# Side-chain changes in a nanobody designed against a bacterial dehydrogenase

The starting design was a nanobody modelled with its CDR2 loop lying between a strand and a helix of its target, a bacterial dehydrogenase.

Target sequence: MKKFFLFAFALFLSTSLHAQTEKELITDTINDYIEGTSYGNQDQVRNAFHPDLNLYSIRNGKLNVWFGQDYINGIIEGRDTGRKGKILSIDYENDVAVAKAEIIIPGRDAPFIDYFMLAKADGKWTIIHKAYTVKTSD

Starting nanobody, numbered sequentially rather than by an antibody scheme: QLQLVESGGGLVQAGGSMRLSCAASGSIAKVTMGWHRQAPGKQRELVAAISRSVETSDDSVKGRFTISRDNTKNTVYLQMNSLKVEDTAVYYCARTKIINGVVKYYWGQGTQVTVSS

Structure prediction before any mutation:
């Protein structure tokens, strides 16, 4: 009886710690993207992105695609843009995740909302695609 | 090793506000800091975290709690508004590191927050 209680307790604790750890690893990947764009570090952003990542938005009612390598190459090394991020949600199952963040850029009237899709391969979370829009005021 | 000392806990009525402080013995400007809490009979859970450019918070406290920091004072804050009885817990300050894909925490001693109805 007591031995079964200890095993069940240990399993519960291990499962809880694993779930918290995955969300923190996902957060760390998103942080590489936000910091890399905030302080102008292409390699940091490249570390967060899957090589085939693209960025998607709607412009004038039509899908706009920004190729991820072009985005990275456009980052000005060392430029402090003052960008800040607030992660609003993370939802994951096994090795796939979606996350939502508010991105505040100094000088803009409204923040962006970024939706990230992430995948974990070989123990590493990367952003595989991003969709983004301007945050609505309501 | 970074030493962390929490303060600001105590007794507060539901609907009230309280600010926790975490003084660090060295620079926190480029590290990830967080607040966690442990209610009686529950596991310690993340409440909010702040890195150099990113903040996040648990769904249960969104809109009510705000994490911030003052790098000149090496201090992290948790502003808690609209407190509920369910927020009663020991609150821990932590530095978070990721080493070879493993999350490691460096904890303070904790401060008790008790919310009475």
């Amino acid at each position: 009886m007591k031995k079964f209680f200890l095993f069940a307790f240990a399993l519960f604790l291990s499962t809880s710690l694993h779930a918290q750890t995955e969300k923190e690893l996902i957060t760390d990947t998103i942080n590489d993207y936000i910091e890399g764009t905030s302080y102008g570090n292409q390699d940091q952003v490249r570390n967060a992105f899957h090589p085939d990542l693209n960025l998607y938005s709607i412009r004038n009612g039509k899908l706009n695609v920004w190729f991820g390598q072009d985005y990275i190459n456009g980052i000005i090394e060392g430029r402090d843009t003052g960008r800040k991020g607030k992660i609003l949600s993370i939802d994951y199952e096994n090795d796939v995740a979606v996350a939502k963040a508010e991105i505040i850029i100094p000088g803009r009237d409204a923040p962006f909302i970024d939706y990230f899709m992430l995948a974990k391969a070989d123990g590493k979370w990367t952003i595989i695609h991003k969709a983004y829009t301007v945050k609505t005021s309501d | 090793q970074l030493q962390l000392v929490e303060s600001g806990g105590g007794l507060v009525q539901a609907g009230g506000s309280m600010r926790l402080s975490c003084a660090a013995s060295g620079s926190i400007a480029k590290v990830t800091m967080g607040w966690h809490r442990q209610a009686p009979g529950k596991q310690r859970e993340l409440v909010a975290a702040i890195s150099r450019s990113v903040e996040t918070s648990d769904d249960s406290v969104k809109g009510r709690f705000t994490i911030s920091r003052d790098n000149t004072k090496n201090t992290v804050y948790l502003q808690m508004n609209s407190l509920k009885v369910e927020d009663t817990a020991v609150y821990y300050c932590a530095r978070t590191k990721i080493i070879n894909g493993v999350v490691k925490y460096y904890w303070g001693q904790g401060t008790q927050v008790t919310v009475s109805s």

In CDR2, Ser53 and Glu55 formed backbone hydrogen bonds with the target strand carrying Gly85 and Ile87, while Ser51 to Val54 met the helix between target Asn31 and Tyr39. Ile98, Val103 and Tyr105 of CDR3 covered target Thr21, Glu24, Leu25 and Asp28. From the framework, Gln43 reached target Phe12, Leu13 and Ser16, and Lys62 reached target Leu88.

All structures and effects on binding were computational predictions, not measurements. Each trial was built on, and compared with, the best design so far.

## T56V

For the T56V variant, the interface was predicted to bind better. Thr56 of CDR2 had hydrogen-bonded to the backbone of target Ile87, whereas valine packed against that residue, and binder Ser51 and Ser53 gained contacts with target Asn31. A methyl group probably suited this nonpolar neighbour better than a hydroxyl. The change was kept.

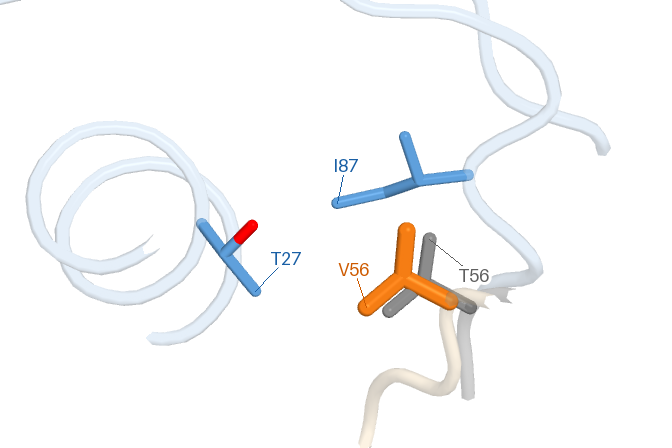
T56V beside target Thr27 and Ile87, with the old side chain in gray, the new one in orange and target residues in blue. In every panel, a dashed line is a polar contact in that particular model; the text goes by what most predictions agree on, which may be fewer bonds.

## S51D+R52L+T96S

Following S51D+R52L+T96S, the complex showed severely impaired predicted binding. In CDR2, Ser51 had hydrogen-bonded to target Asn31, and Arg52 had formed a salt bridge with target Glu35; Thr96 of CDR3 only grazed target Glu24. The variant could not be placed reliably. Removing a positive charge and adding a negative one near an acidic helix may have been responsible, although the changes were not separated.

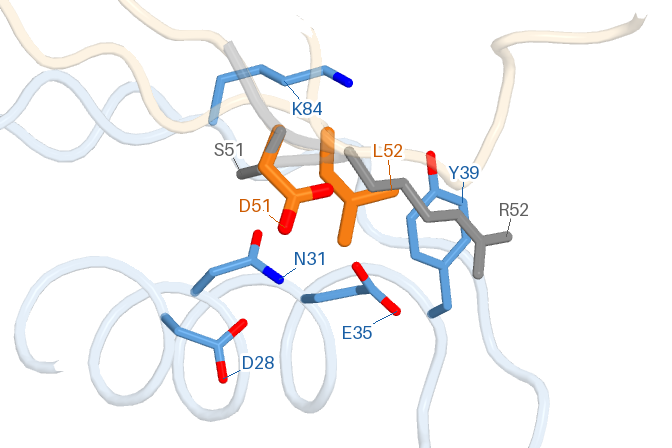
R52L and S51D, laid onto the earlier design's pose, with target Asn31, Glu35 and Tyr39.

## E55H

In terms of binding, E55H was expected to make the nanobody far inferior to the best design so far. Glu55 of CDR2 had paired with the backbone of target Gly85 and Ile87 and rested against Lys86. With histidine, no dependable binding mode emerged. Histidine offers the same backbone groups, so the loss may reflect glutamate's charge complementing that lysine.

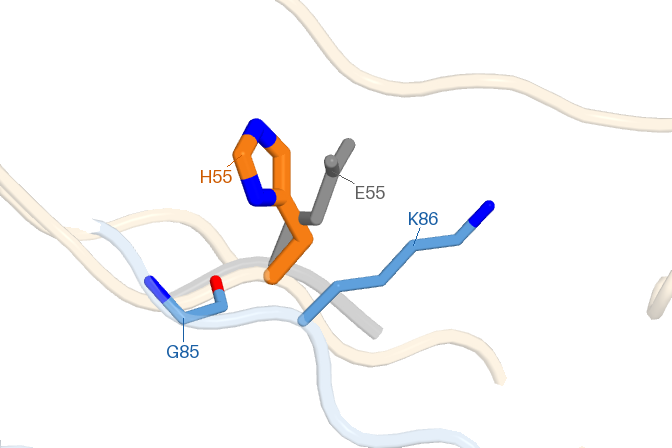
E55H beside target Gly85 and Lys86.

## V54L

The V54L interface was predicted to bind about as well as before. Val54 of CDR2 had touched target Asn31, Ile34 and Ile87; leucine exchanged Ile34 for Ile30 and Gly85. Binder Ser51 and Ser53 lost their added contacts with target Asn31, and binder Val103 left target Thr21. Gains and losses apparently cancelled, and valine stayed.

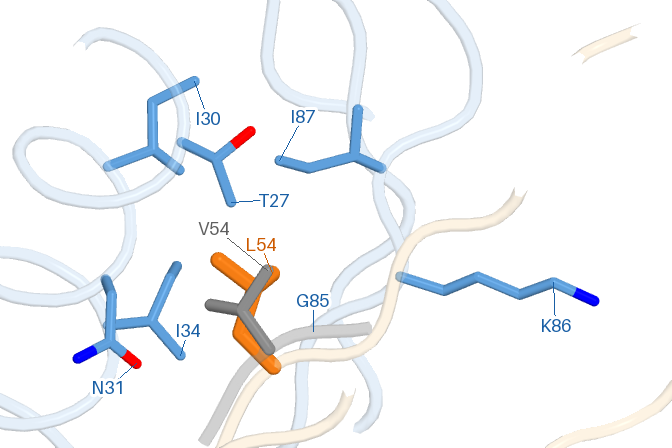
V54L among target Ile30, Asn31, Ile34, Gly85 and Ile87.

## R52T

Following R52T, modelled binding was greatly impaired. Arg52 had lain against target Glu35 and Tyr39, pairing with the charge of the former, and had made a backbone hydrogen bond to target Lys84. Threonine left the nanobody without a credible placement, presumably because a short, neutral side chain could replace neither the reach nor the charge.

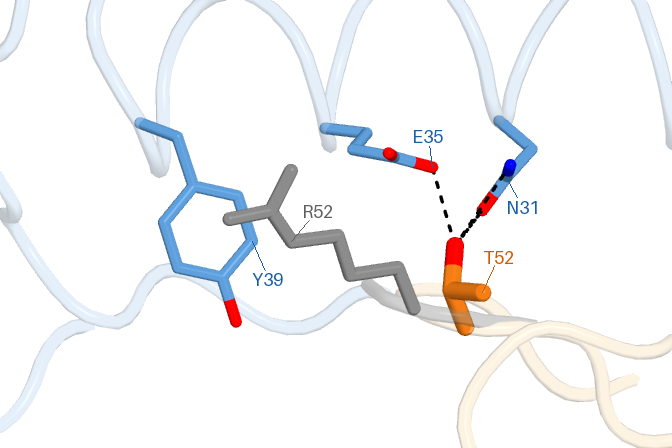
R52T beside target Asn31, Glu35 and Tyr39.

## S53D

S53D was predicted to leave the binder far inferior to the best design so far. Ser53 had nestled against target Ile34 and Glu35, with backbone hydrogen bonds to target Asn31 and Gly85. The variant's position was uncertain. A carboxylate was probably poorly accommodated between a hydrophobic residue and another acid.

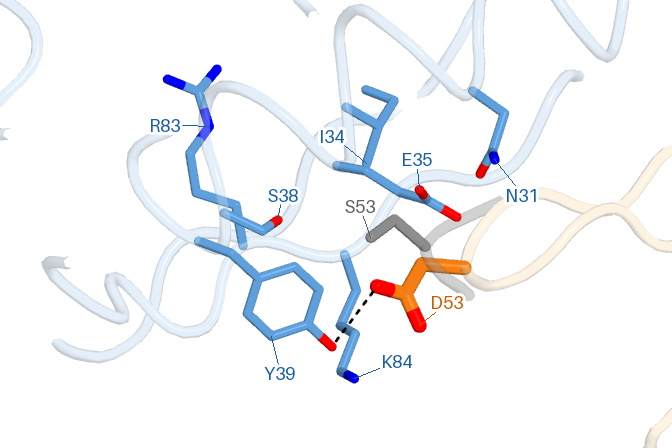
S53D among target Asn31, Ile34, Glu35 and Tyr39.

## S53V

For the S53V variant, the interface was computed to bind better. Valine preserved the backbone bond to target Gly85 and the packing against Ile34 and Glu35, and also reached Tyr39. Fuller nonpolar contact seemingly outweighed the loss of binder Ser51's packing against target Asn31 and binder Arg52's hydrogen bond to target Lys84. S53V was carried forward with T56V.

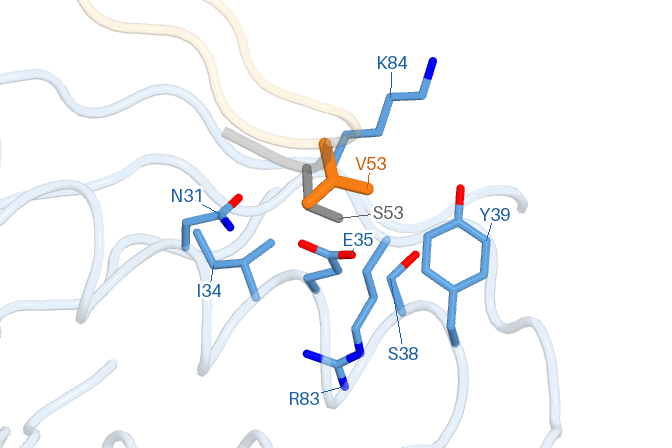
S53V among target Asn31, Ile34, Glu35 and Tyr39.

## V102R

Following V102R, predicted binding was essentially unchanged. Neither side chain at this CDR3 position engaged the target consistently. A new hydrogen bond between binder Tyr105 and target Gln20 brought no evident benefit, and the change was dropped.

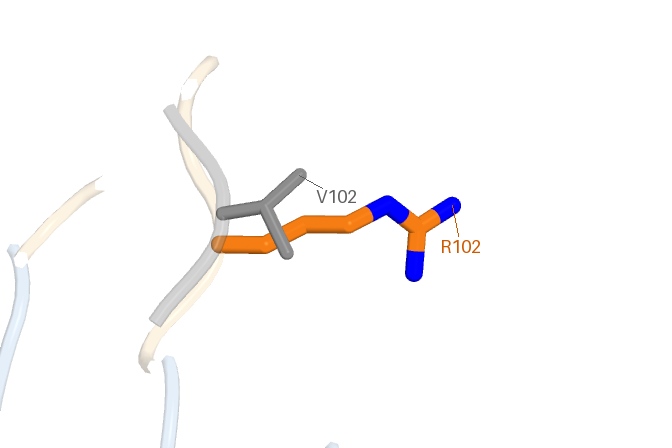
V102R, with no target residue near enough to draw.

## K104Y

K104Y left expected binding on par with the best design so far. Neither lysine nor tyrosine made lasting contact from this CDR3 position, which probably explains why exchanging a charge for a ring mattered little. Lysine was retained.

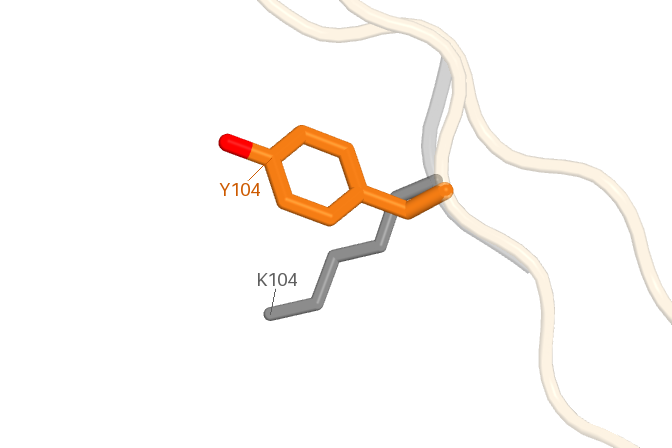
K104Y, with no target residue within drawing range.

## V56G+T96R+I98D

The V56G+T96R+I98D interface was predicted to bind much worse. Binder Arg96 gained a salt bridge with target Asp28, but Gly56 scarcely reached target Ile87, and Asp98 lost isoleucine's packing against target Leu25 and Asp28. Binder Val103 shifted from target Glu24 and Leu25 to Gln20, binder Tyr105 stopped packing against Glu24, and binder Trp107 met target His18. Lost packing in both loops plausibly outweighed the gains, though no single change could be blamed.

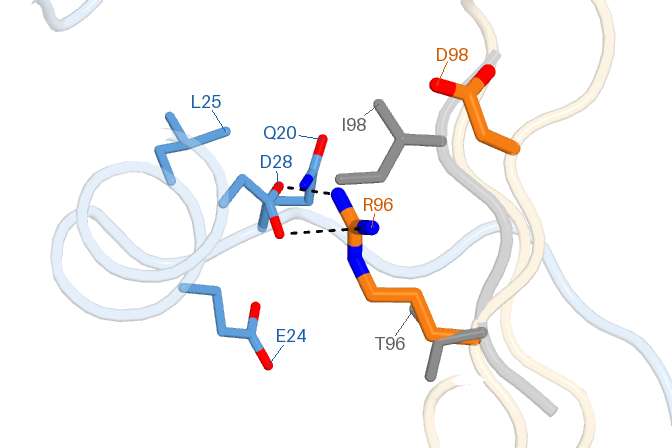
I98D and T96R beside target Gln20, Glu24, Leu25 and Asp28.

## A29I+S51G+V56I

Following A29I+S51G+V56I, the complex showed sharply impaired computed binding. Position 29 in CDR1 remained disengaged, Gly51 lost serine's hydrogen bond to target Asn31, and Ile56 touched target Ile90 as well as Ile87. The missing bond, a more flexible CDR2 or the extra bulk could each have contributed.

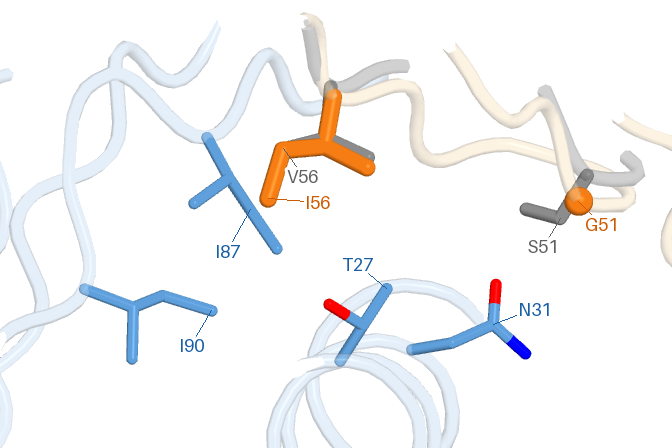
V56I and S51G beside target Thr27, Asn31, Ile87 and Ile90.

## V31D

In predicted binding, V31D was level with the best design so far. This CDR1 position had no persistent target contact before or after, so the added charge probably had little to act on. It was not adopted.

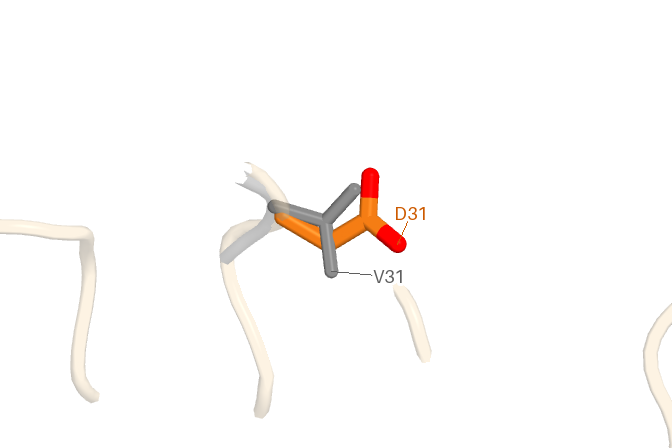
V31D, with no target residue close enough to show.

## R52F+V53T+S57D

For the R52F+V53T+S57D variant, the interface was expected to bind far worse. Within CDR2, Arg52 had supplied the salt bridge to target Glu35, Val53 had fitted against target Ile34, Glu35 and Tyr39, and Ser57 had lacked a stable partner. No trustworthy arrangement remained. Losing arginine may have sufficed, as with R52T, but the other changes could have added to the damage.

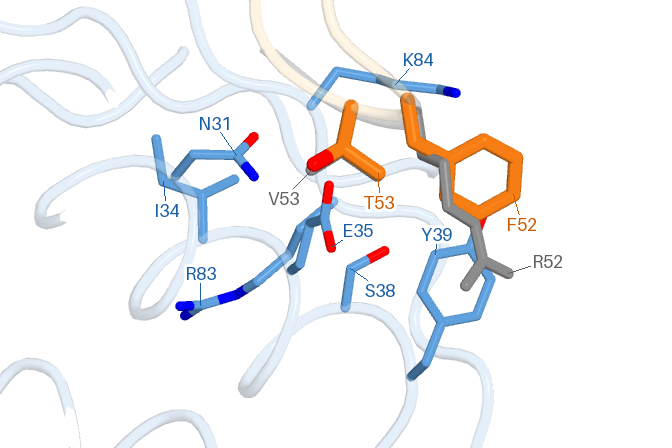
V53T and R52F among target Ile34, Glu35 and Tyr39.

## T96I+I99K+Y105K

Following T96I+I99K+Y105K, all in CDR3, the complex showed improved predicted binding. Tyr105 had packed against and hydrogen-bonded to target Glu24, whereas Lys105 formed a salt bridge with it. Position 96 still only brushed that glutamate, and position 99 still had no regular contact. The new charge pair was the likeliest explanation, but it was not tested alone. All three changes were kept.

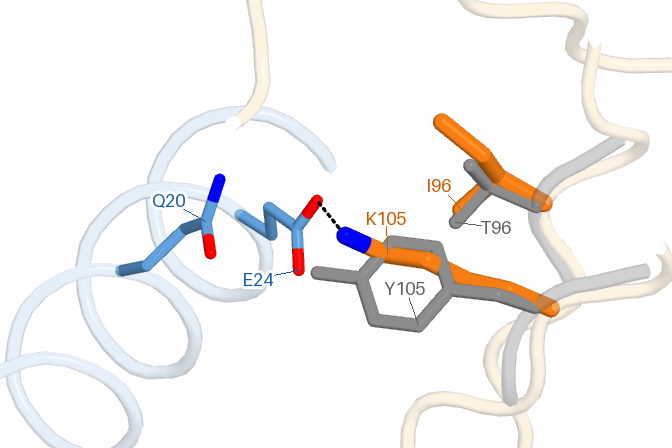
Y105K and T96I beside target Gln20 and Glu24.

## I98V

I98V was predicted to bind on par with the best design so far. Both side chains rested against target Asp28 from CDR3, suggesting that isoleucine's extra carbon contributed little. Ile98 was retained.

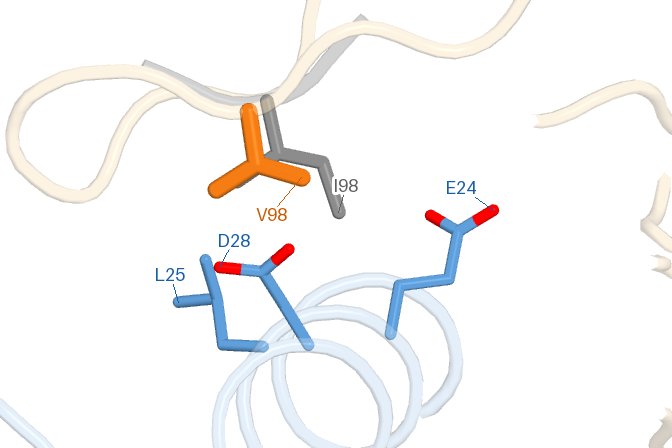
I98V beside target Glu24, Leu25 and Asp28.

## The resulting design

The best design overall carried S53V+T56V+T96I+I99K+Y105K. It was predicted to bind far better than the starting design, although its interface was modelled with only moderate confidence.

Final sequence: QLQLVESGGGLVQAGGSMRLSCAASGSIAKVTMGWHRQAPGKQRELVAAISRVVEVSDDSVKGRFTISRDNTKNTVYLQMNSLKVEDTAVYYCARIKIKNGVVKKYWGQGTQVTVSS

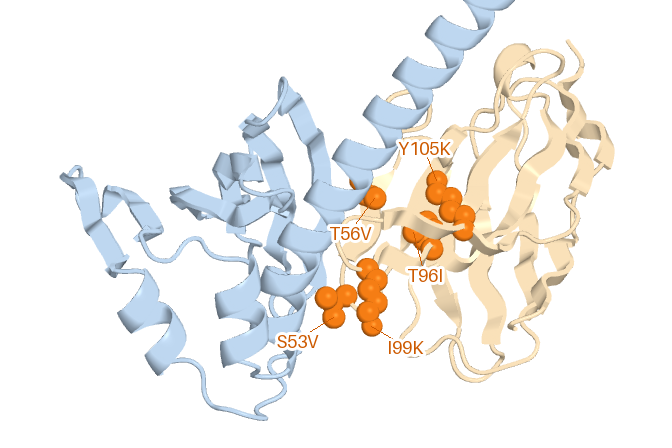
The whole final complex, with the target in pale blue, the binder in pale orange and side chains differing from the start as orange spheres.

## What the target wants from a binder

The predictions favored a CDR2 whose backbone paired with target Gly85 and Ile87. Its preferred polar residues were Ser51, hydrogen-bonded to target Asn31; Arg52, paired with target Glu35; and Glu55, beside target Lys86. Compact hydrophobic side chains suited binder positions 53, 54 and 56, facing target Ile34, Tyr39 and Ile87. Valine served at each, and leucine was tolerated at 54.

In CDR3, the predictions favored nonpolar contact from positions 98 and 103 to target Asp28 and Leu25, and probably a positive charge at 105 opposite target Glu24. Single changes at the disengaged binder positions 31, 102 and 104 offered little. The predictions argued against replacing binder Arg52 or Glu55, or placing an acid at 53. Less certainly, because these appeared only in combinations, they also disfavored glycine at 51 or 56 and aspartate at 51 or 98, close to the target's acidic helix.